Antibody recognition of a bacterial GIY-YIG nuclease family protein

A phenylalanine on one of the target's helices is the most distinctive residue of this site, and in the starting model both chains of an antibody Fv gather around its ring. The target is a bacterial GIY-YIG nuclease family protein.

Target sequence: MSALTFGKRNRYRFMSGGTLEQWKPAGGGAIYAVTYKADAVSRPKNHTVVFFGETPDLSLQAESIRRELQKWWNENGGSNGDLFLHVHEMPGSSQFERISVQKQLISEYDPHGNN

Starting Fv: VH: QVQLQQSGADLVRPGASVKLSCTASGFTIKGYYMHWVKQRPEQGLEWIGRILIARGDTKYAPKFQDKATLTADTSSNTAYLQLSSLTSEDTAVYYCGRIDTEFSWGQGTTLTVSS VL: DIVMTQSQKLMSTSVGDRVSITCKASQIVDNLAAWYQQKPGQSPKPLIYLADDRYTGVPDRFTGSGSGTDFTLTINNVQSDDLADYFCLQLGKYSGTFGAGTKLELK

Structure prediction before any mutation:
């Protein structure tokens, strides 16, 4: 199973969920990262993050996440199949715990989709 | 607009049970932790517990473990607090709400336990 | 369980003063502390989350600080409208816990 690490101050392991369209969400609290490949031909393993989110239950928000991010991406010149989802599970976490992680990651990466 | 409407004031006898309600509009409670808080007259706030309906994820403060039961009904978008074996110590205002970045609380329900 | 201790139960102040209300956790809670204001007959209102972030609409004279176990709410240039009860809260993986509150009143 492939993983990415995000975070400079504290480091968090995110497991690949595949493309945004193919992703099958697990239940439970989580932080999720949405990425694309800026140079998929020359650097096929490199990901650029465009959004960090948090949720008390990822499966409950999966359809709205998929729809809203894909729409935003397409309106900015992107194509279906460009976006990938990565998950850092935080089972039993409070929202304060999750937004603390999310805010660190947003401040460190300044992802365009969090504007 | 996010709003939480709580059930009206209630007067009950010692030894009875009561079920207080909290109905949300502007968001769907299924995907959020709903919290309950007790405040006795001229006293501080006491956290009772929280519920995330979609996963049956409940947690109670130890003081309320045998006193309170949190439930909800997604079809009516309503959270419930049931209190059992009522005594004069249960006389209080009870608040329901979200404790997150969109913080929202109901107006409170006054419960009076009296012979 | 984590106990949140507000050692100052009552503080007297004057309009224009700077006051600091303290809260101590019995265990390390990182930055997972919040502050709330309550006036008589009203629901609690949020001020600060994550130790030092203001909720939208909260005046910048309210400042949160601290991490770990020691947290402080500072009110600069106190206004008469700031006279209220103030509660700290921790809400992590453990049960949520409020402090007992600090009442701010005029001298």
């Amino acid at each position: 199973m492939s993983a990415l690490t995000f975070g400079k101050r504290n480091r968090y392991r995110f497991m690949s969920g595949g493309t945004l369209e193919q992703w099958k969400p697990a239940g439970g609290g989580a932080i999720y990262a949405v990425t694309y490949k800026a140079d998929a031909v020359s650097r096929p393993k490199n990901h650029t993050v465009v959004f960090f989110g948090e949720t008390p239950d990822l499966s409950l928000q999966a359809e709205s996440i998929r729809r809203e991010l894909q729409k935003w991406w397409n309106e900015n010149g992107g194509s279906n199949g460009d976006l990938f989802l990565h998950v850092h599970e935080m089972p039993g976490s409070s929202q304060f715990e999750r937004i603390s992680v999310q805010k660190q990651l947003i401040s460190e990466y300044d992802p365009h989709g969090n504007n | 607009q996010v709003q939480l409407q709580q059930s009206g004031a209630d007067l009950v006898r010692p030894g009875a049970s009561v079920k207080l309600s909290c109905t949300a509009s502007g968001f769907t409670i299924k995907g959020y932790y709903m919290h309950w808080v007790k405040q006795r007259p001229e006293q501080g706030l006491e956290w009772i517990g929280r519920i995330l309906i979609a996963r049956g994820d409940t947690k109670y403060a130890p003081k309320f473990q045998d006193k309170a039961t949190l439930t909800a009904d997604t079809s009516s978008n309503t959270a419930y607090l049931q209190l059992s074996s009522l005594t004069s110590e249960d006389t209080a205002v009870y608040y329901c709400g979200r404790i997150d970045t969109e913080f929202s609380w109901g107006q409170g329900t006054t419960l009076t336990v009296s012979s | 369980d984590i106990v949140m201790t507000q050692s100052q139960k009552l503080m007297s102040t004057s309009v224009g003063d700077r006051v600091s209300i303290t809260c101590k956790a019995s265990q390390i809670v990182d930055n997972l502390a919040a502050w709330y204001q309550q006036k008589p007959g009203q629901s609690p209102k949020p001020l600060i989350y994550l130790a030092d972030d203001r909720y939208t609409g909260v005046p910048d004279r309210f400042t949160g600080s601290g991490s770990g176990t020691d947290f402080t709410l500072t009110i600069n240039n106190v206004q008469s409208d700031d006279l209220a009860d103030y509660f700290c809260l921790q809400l992590g993986k453990y049960s949520g816990t409020f402090g007992a509150g600090t009442k701010l009143e005029l001298k």

Numbering is sequential along each chain. The phenylalanine is target F96, and the site extends from its helix to loops around target P56 and G92. All structures and binding effects described here, however believable, are computed and not measured. Each candidate is made from the parent, the best design so far, and compared with it.

Light-chain L32M, in CDR-L1, is predicted to impair binding. The leucine rests against target F96 and E97, whereas the methionine variant yields no reliable model of the complex. A compact, branched side chain may fit here better than a longer, flexible one.

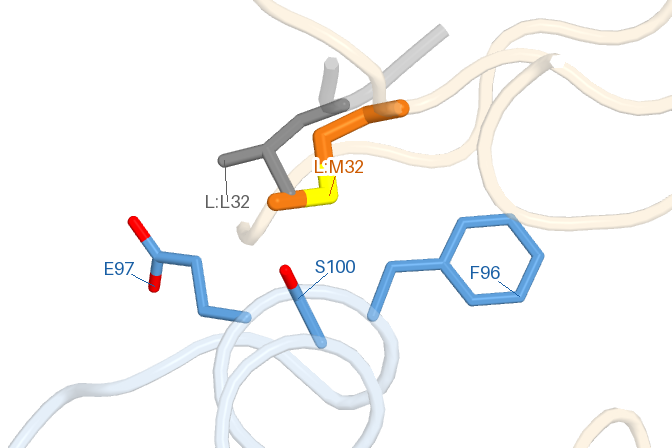
Light-chain L32M beside target F96, E97 and S100, with the old side chain in gray, the new one in orange and target residues in blue. Only one of the repeated predictions is pictured each time, with dashes for its possible hydrogen bonds; a bond that most other predictions lack is treated as absent in the text.

The calculation disfavors light-chain D53P in CDR-L2. The aspartate forms a salt bridge with target K103, and with proline the antibody cannot be placed with confidence. Proline removes the charge and constrains the backbone, and either could account for the loss.

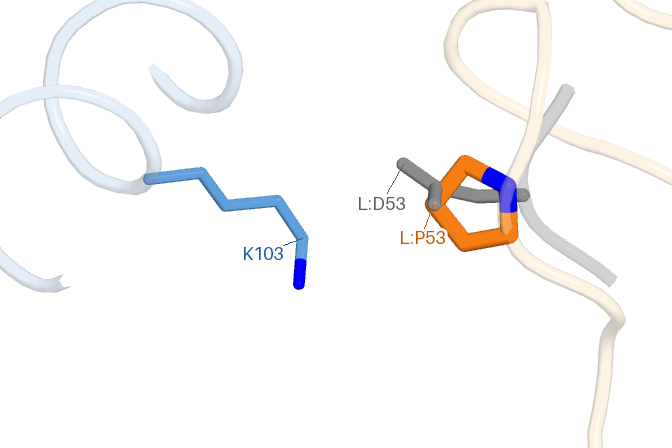
Light-chain D53P beside target K103.

Together, heavy-chain D100F and light-chain L50P are predicted to be damaging. In the parent, the CDR-H3 aspartate lies against target Q95, and the CDR-L2 leucine covers target F96, I99 and S100. The candidate has no dependable binding mode, and the effects of the two substitutions cannot be separated.

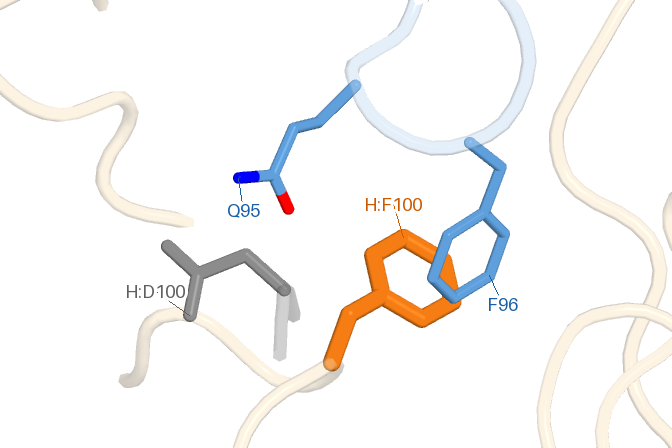
Heavy-chain D100F, overlaid on the parent's pose, with target Q95 and F96.

Heavy-chain D100L alone is also disfavored by the calculation. Leucine resembles aspartate in shape but is nonpolar, and the contact with target Q95 gives way to an uncertain pose. Size alone is evidently not what this position requires.

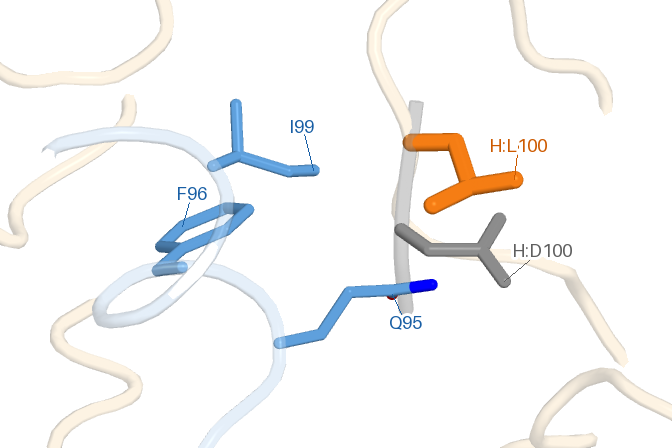
Heavy-chain D100L near target Q95, F96 and I99.

Heavy-chain D100N is predicted to impair binding as well. Asparagine keeps the size and polarity of the residue facing target Q95, yet the complex is again unresolved. This points to the carboxylate itself, although the parent shows no salt bridge from it to the target.

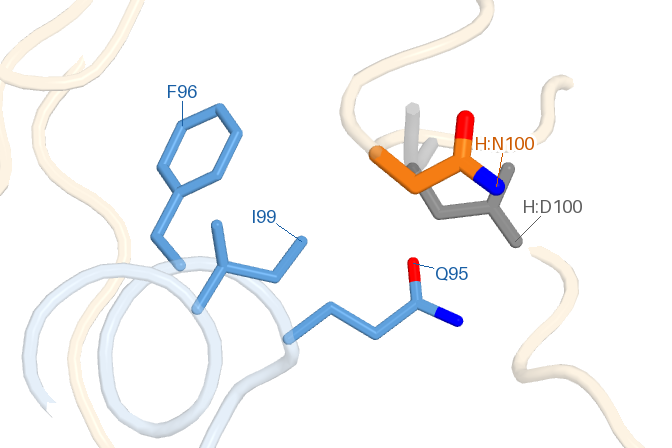
Heavy-chain D100N near target Q95, F96 and I99.

Light-chain L50F is predicted to be tolerated, with no clear gain, so the parent stays. The ring keeps the leucine's contacts with target F96 and I99 but not with S100. Light-chain N31 loses its hydrogen bond to target S100, and heavy-chain T101 replaces heavy-chain I99 against target F96. This hydrophobic patch appears to accept either side chain.

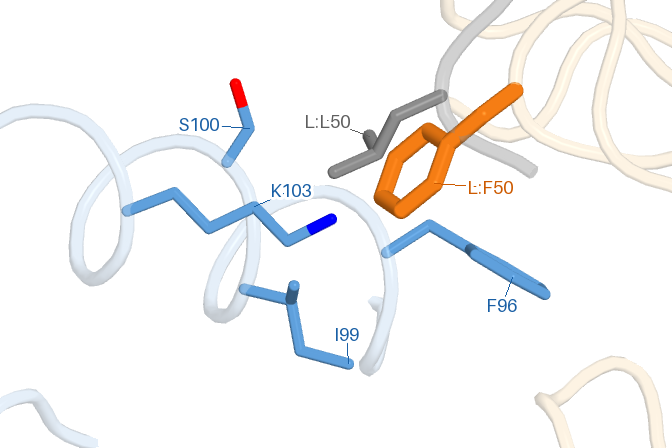
Light-chain L50F among target F96, I99, S100 and K103.

With heavy-chain D100Y, the predicted effect is damaging. A large aromatic residue replaces the aspartate beside target Q95, and no credible pose emerges. Every replacement tried here removes the negative charge, which is the simplest common explanation.

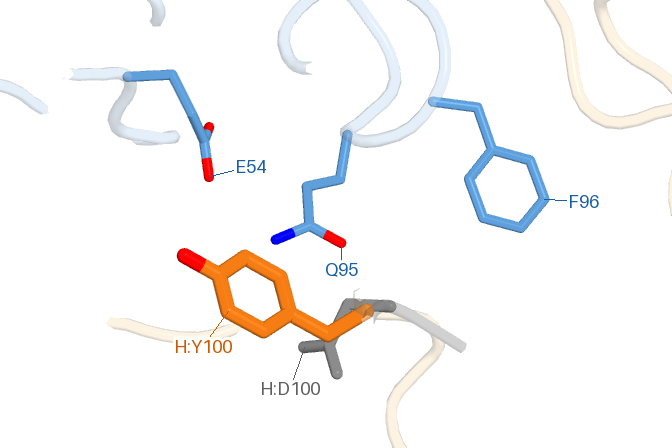
Heavy-chain D100Y, overlaid on the parent's pose, with target E54, Q95 and F96.

Light-chain L91K, in CDR-L3, is disfavored by the calculation. The leucine touches target F96 and its backbone hydrogen-bonds to target S94, while the lysine variant has no settled position on the target. A long, positive side chain probably fits poorly beside the ring.

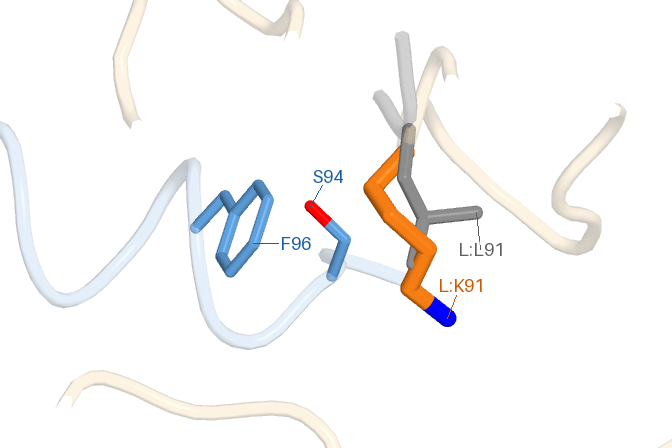
Light-chain L91K beside target S94 and F96.

Heavy-chain L52K, in CDR-H2, is predicted to improve binding and becomes the parent. Leucine only leans on target P56, whereas lysine hydrogen-bonds to its backbone, plausibly through the exposed carbonyl. Heavy-chain Y32 now meets target P56, heavy-chain Y33 meets target G92, and heavy-chain R50 hydrogen-bonds to that glycine's backbone. These gains seem to outweigh the packing lost between heavy-chain A54 and target L60, and between heavy-chain R55 and target D57.

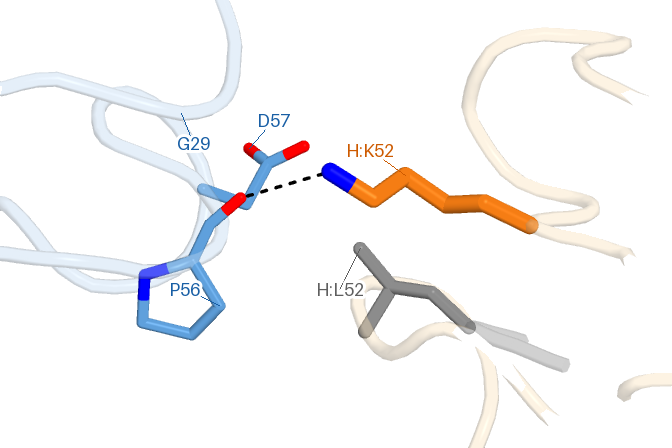
Heavy-chain L52K near target G29, P56 and D57.

The calculation favors heavy-chain R55E, in the same loop, and it is carried forward. The arginine has a salt bridge with target D57 and hydrogen bonds to target S59 and the G27 backbone. Glutamate instead lies against target G28 and hydrogen-bonds to the backbones of target G29 and G92, while heavy-chain K30 slips off target L60. Glycines leave their backbone accessible, and a carboxylate engaging it may be worth more than an exposed salt bridge.

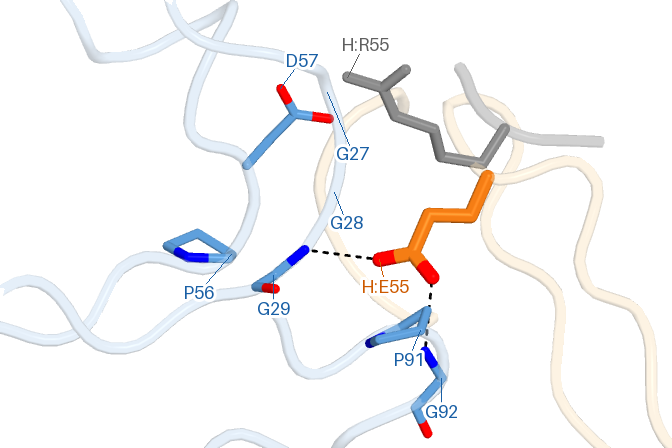
Heavy-chain R55E with target G27, G28, G29, P56, D57, P91 and G92.

Light-chain L91D is predicted to be advantageous and joins the parent. By this stage the leucine only grazes target S94. With aspartate, the backbone hydrogen bond to S94 and the packing on target F96 return, and heavy-chain T101 also reaches the ring. Considered alongside lysine, the result suggests a preference for a short, acidic side chain near the start of the target helix.

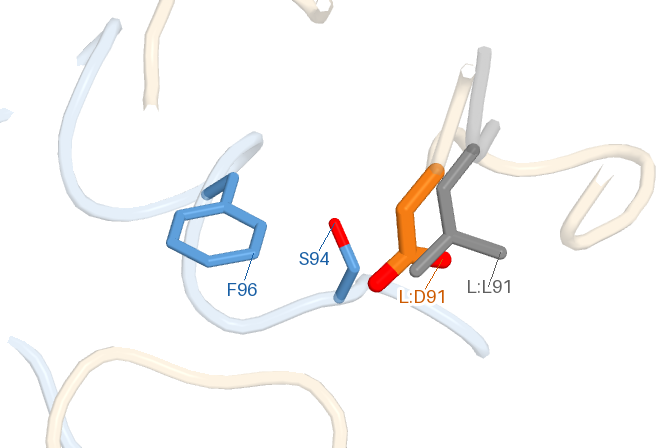
Light-chain L91D beside target S94 and F96.

Heavy-chain I99V, in CDR-H3, is predicted to impair binding. Both residues make only marginal contact with target F96, but heavy-chain R50 loses its hydrogen bond to the target G92 backbone. The extra carbon of isoleucine may support the surrounding antibody loops, since direct contacts do not explain the result.

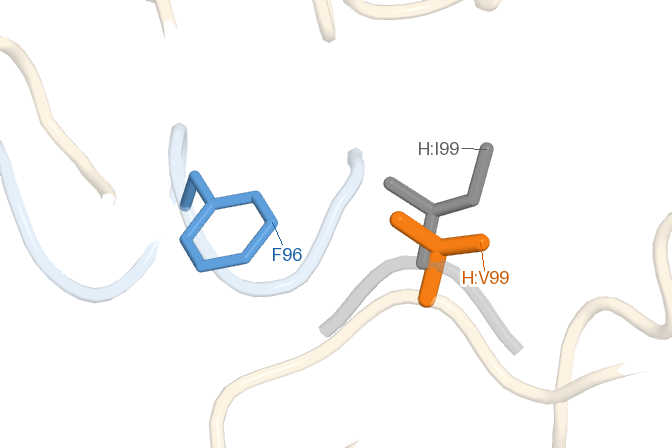
Heavy-chain I99V near target F96.

The pairing of heavy-chain K30V with light-chain D91G is disfavored by the calculation. In CDR-H1, valine skims target L60 just as lysine does. Glycine keeps the backbone hydrogen bond to target S94 but gives up the packing on F96, and the bond from heavy-chain R50 to target G92 disappears. The missing aspartate side chain is a plausible cause, though neither substitution is tested alone.

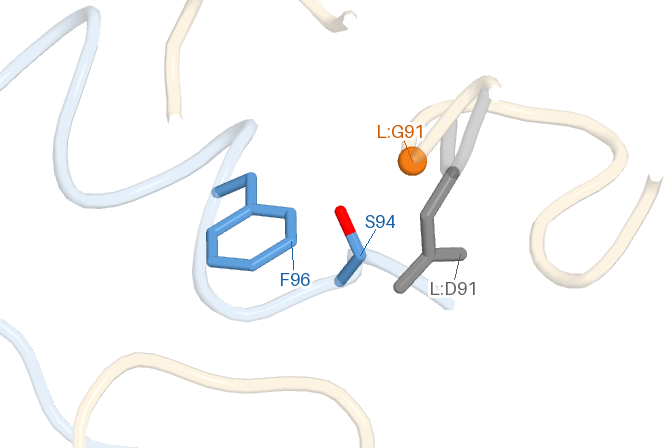
Light-chain D91G beside target S94 and F96.

Heavy-chain G31L, in CDR-H1, leaves predicted binding about the same and is not retained. Glycine has little contact with target P56, D57 and L60, whereas leucine sits against D57 and L60. Hydrogen bonds also appear from heavy-chain Y33 to the target G92 backbone and from light-chain N31 to target S100. The added contacts bring no clear benefit.

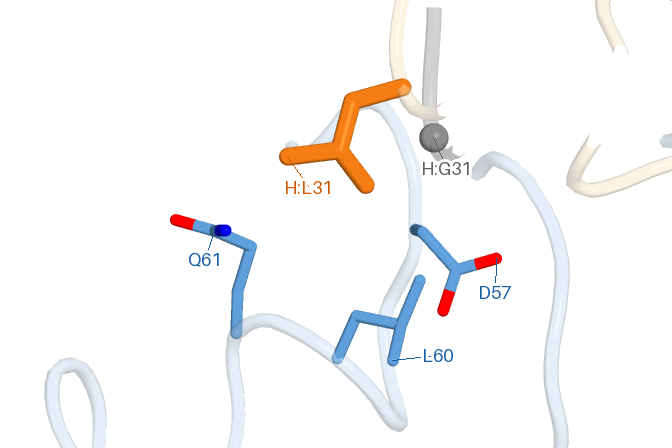
Heavy-chain G31L near target D57, L60 and Q61.

A candidate combining heavy-chain G31I, heavy-chain F103G and light-chain G92N is predicted to improve binding, and all three pass into the parent. Isoleucine covers target P56, D57 and L60, which the glycine only approaches. Heavy-chain position 103 has no lasting target contact before or after, and light-chain N92 just brushes target E97, where the glycine brushes both S94 and E97. Heavy-chain Y33 gains a hydrogen bond to the target G92 backbone, while heavy-chain T101 leaves target F96. The isoleucine makes the most visible new contacts, but the gain can be assigned only to the combination.

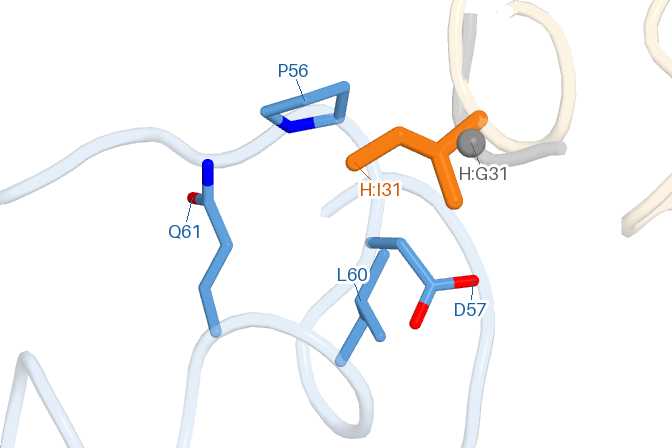
Heavy-chain G31I near target P56, D57, L60 and Q61.

Light-chain N31R and N92K together are favored by the calculation, and both are kept. The CDR-L1 arginine gives up the asparagine's hydrogen bond to target S100 and finds no stable partner, while the CDR-L3 lysine remains at the fringe of target E97. Light-chain D91, however, gains a hydrogen bond to target S94 and renews its packing on F96. Added positive charge near the acidic E97 may help, although no salt bridge forms and the share of each substitution is unknown.

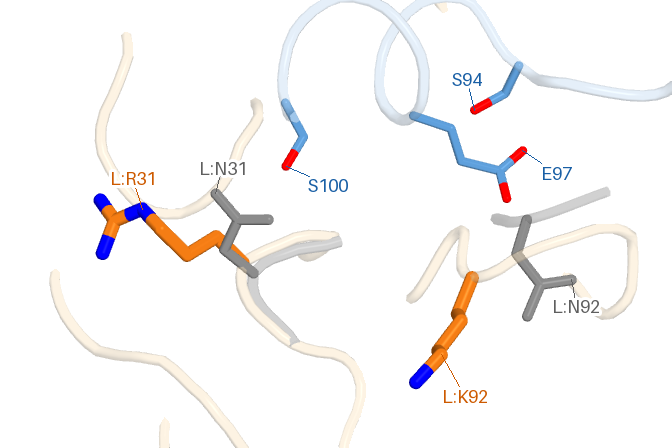
Light-chain N92K and N31R near target S94, E97 and S100.

Heavy-chain Y32I, in CDR-H1, is predicted to be severely damaging. Tyrosine lies against target P56, but isoleucine makes no persistent target contact, and the neighboring heavy-chain Y33 stops packing on target G92. New contacts from heavy-chain K30 to target L60 and from heavy-chain T101 to target F96 do not compensate. Aromatic rings pair well with proline, and this one may also position its own loop.

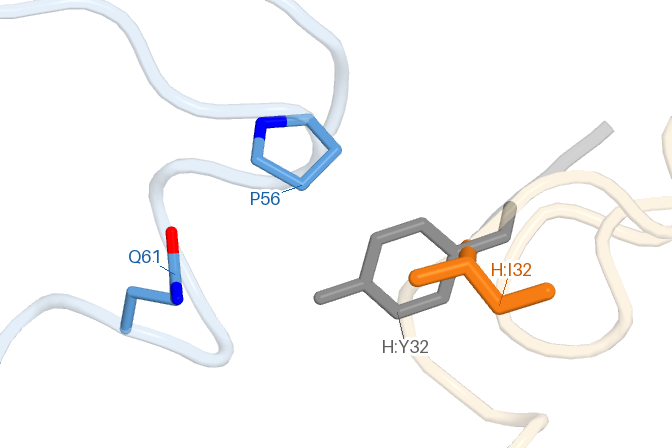
Heavy-chain Y32I near target P56 and Q61.

Light-chain R31D is predicted to impair binding. The arginine has no regular target contact, whereas aspartate restores a hydrogen bond to target S100, so the contacts alone would suggest the opposite result. Placing a negative charge in the vicinity of target E97 may cost more than the bond returns.

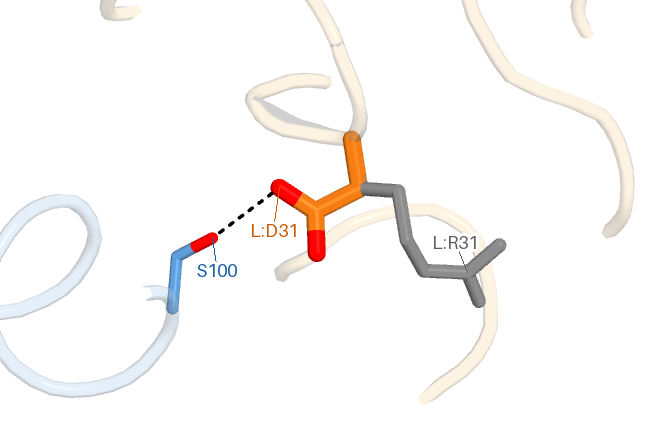
Light-chain R31D beside target S100.

The best design overall is the parent that emerges from light-chain N31R and N92K. Relative to the start, it carries heavy-chain G31I, L52K, R55E and F103G, and light-chain N31R, L91D and G92K. Its predicted binding is far better, and its interface is modelled with confidence, although heavy-chain K52 sits close to the like charge of target R98.

Final Fv: VH: QVQLQQSGADLVRPGASVKLSCTASGFTIKIYYMHWVKQRPEQGLEWIGRIKIAEGDTKYAPKFQDKATLTADTSSNTAYLQLSSLTSEDTAVYYCGRIDTEGSWGQGTTLTVSS VL: DIVMTQSQKLMSTSVGDRVSITCKASQIVDRLAAWYQQKPGQSPKPLIYLADDRYTGVPDRFTGSGSGTDFTLTINNVQSDDLADYFCLQDKKYSGTFGAGTKLELK

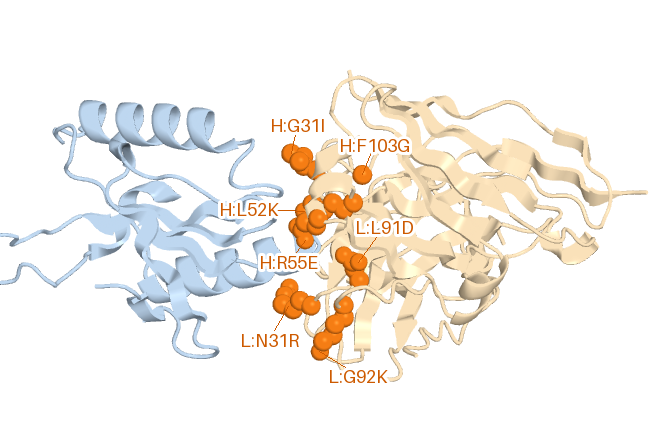
The whole final complex, with the target in pale blue, the antibody in pale orange and side chains that differ from the start as orange spheres.

The predictions favor a binder that encloses target F96 with hydrophobic side chains, here light-chain L32, Y49 and either leucine or phenylalanine at position 50. Around this core they favor aspartates: light-chain D91 at target S94, light-chain D53 opposite target K103, and heavy-chain D100, which holds target Q95 together with heavy-chain T101. At the target loops, they favor an aromatic ring on P56, supplied by heavy-chain Y32, and polar groups that reach exposed backbone, namely heavy-chain Y33, R50, K52 and E55. Heavy-chain I31 and the positive light-chain R31 and K92 belong to favored combinations, with their individual contributions unresolved.

The calculation argues most strongly against trading the ring of heavy-chain Y32 for isoleucine. It also disfavors neutralizing heavy-chain D100, shortening heavy-chain I99, and placing methionine at light-chain 32, proline at light-chain 53, lysine at light-chain 91 or aspartate at light-chain 31. An extra hydrogen bond to target S100 is no assurance of better predicted binding.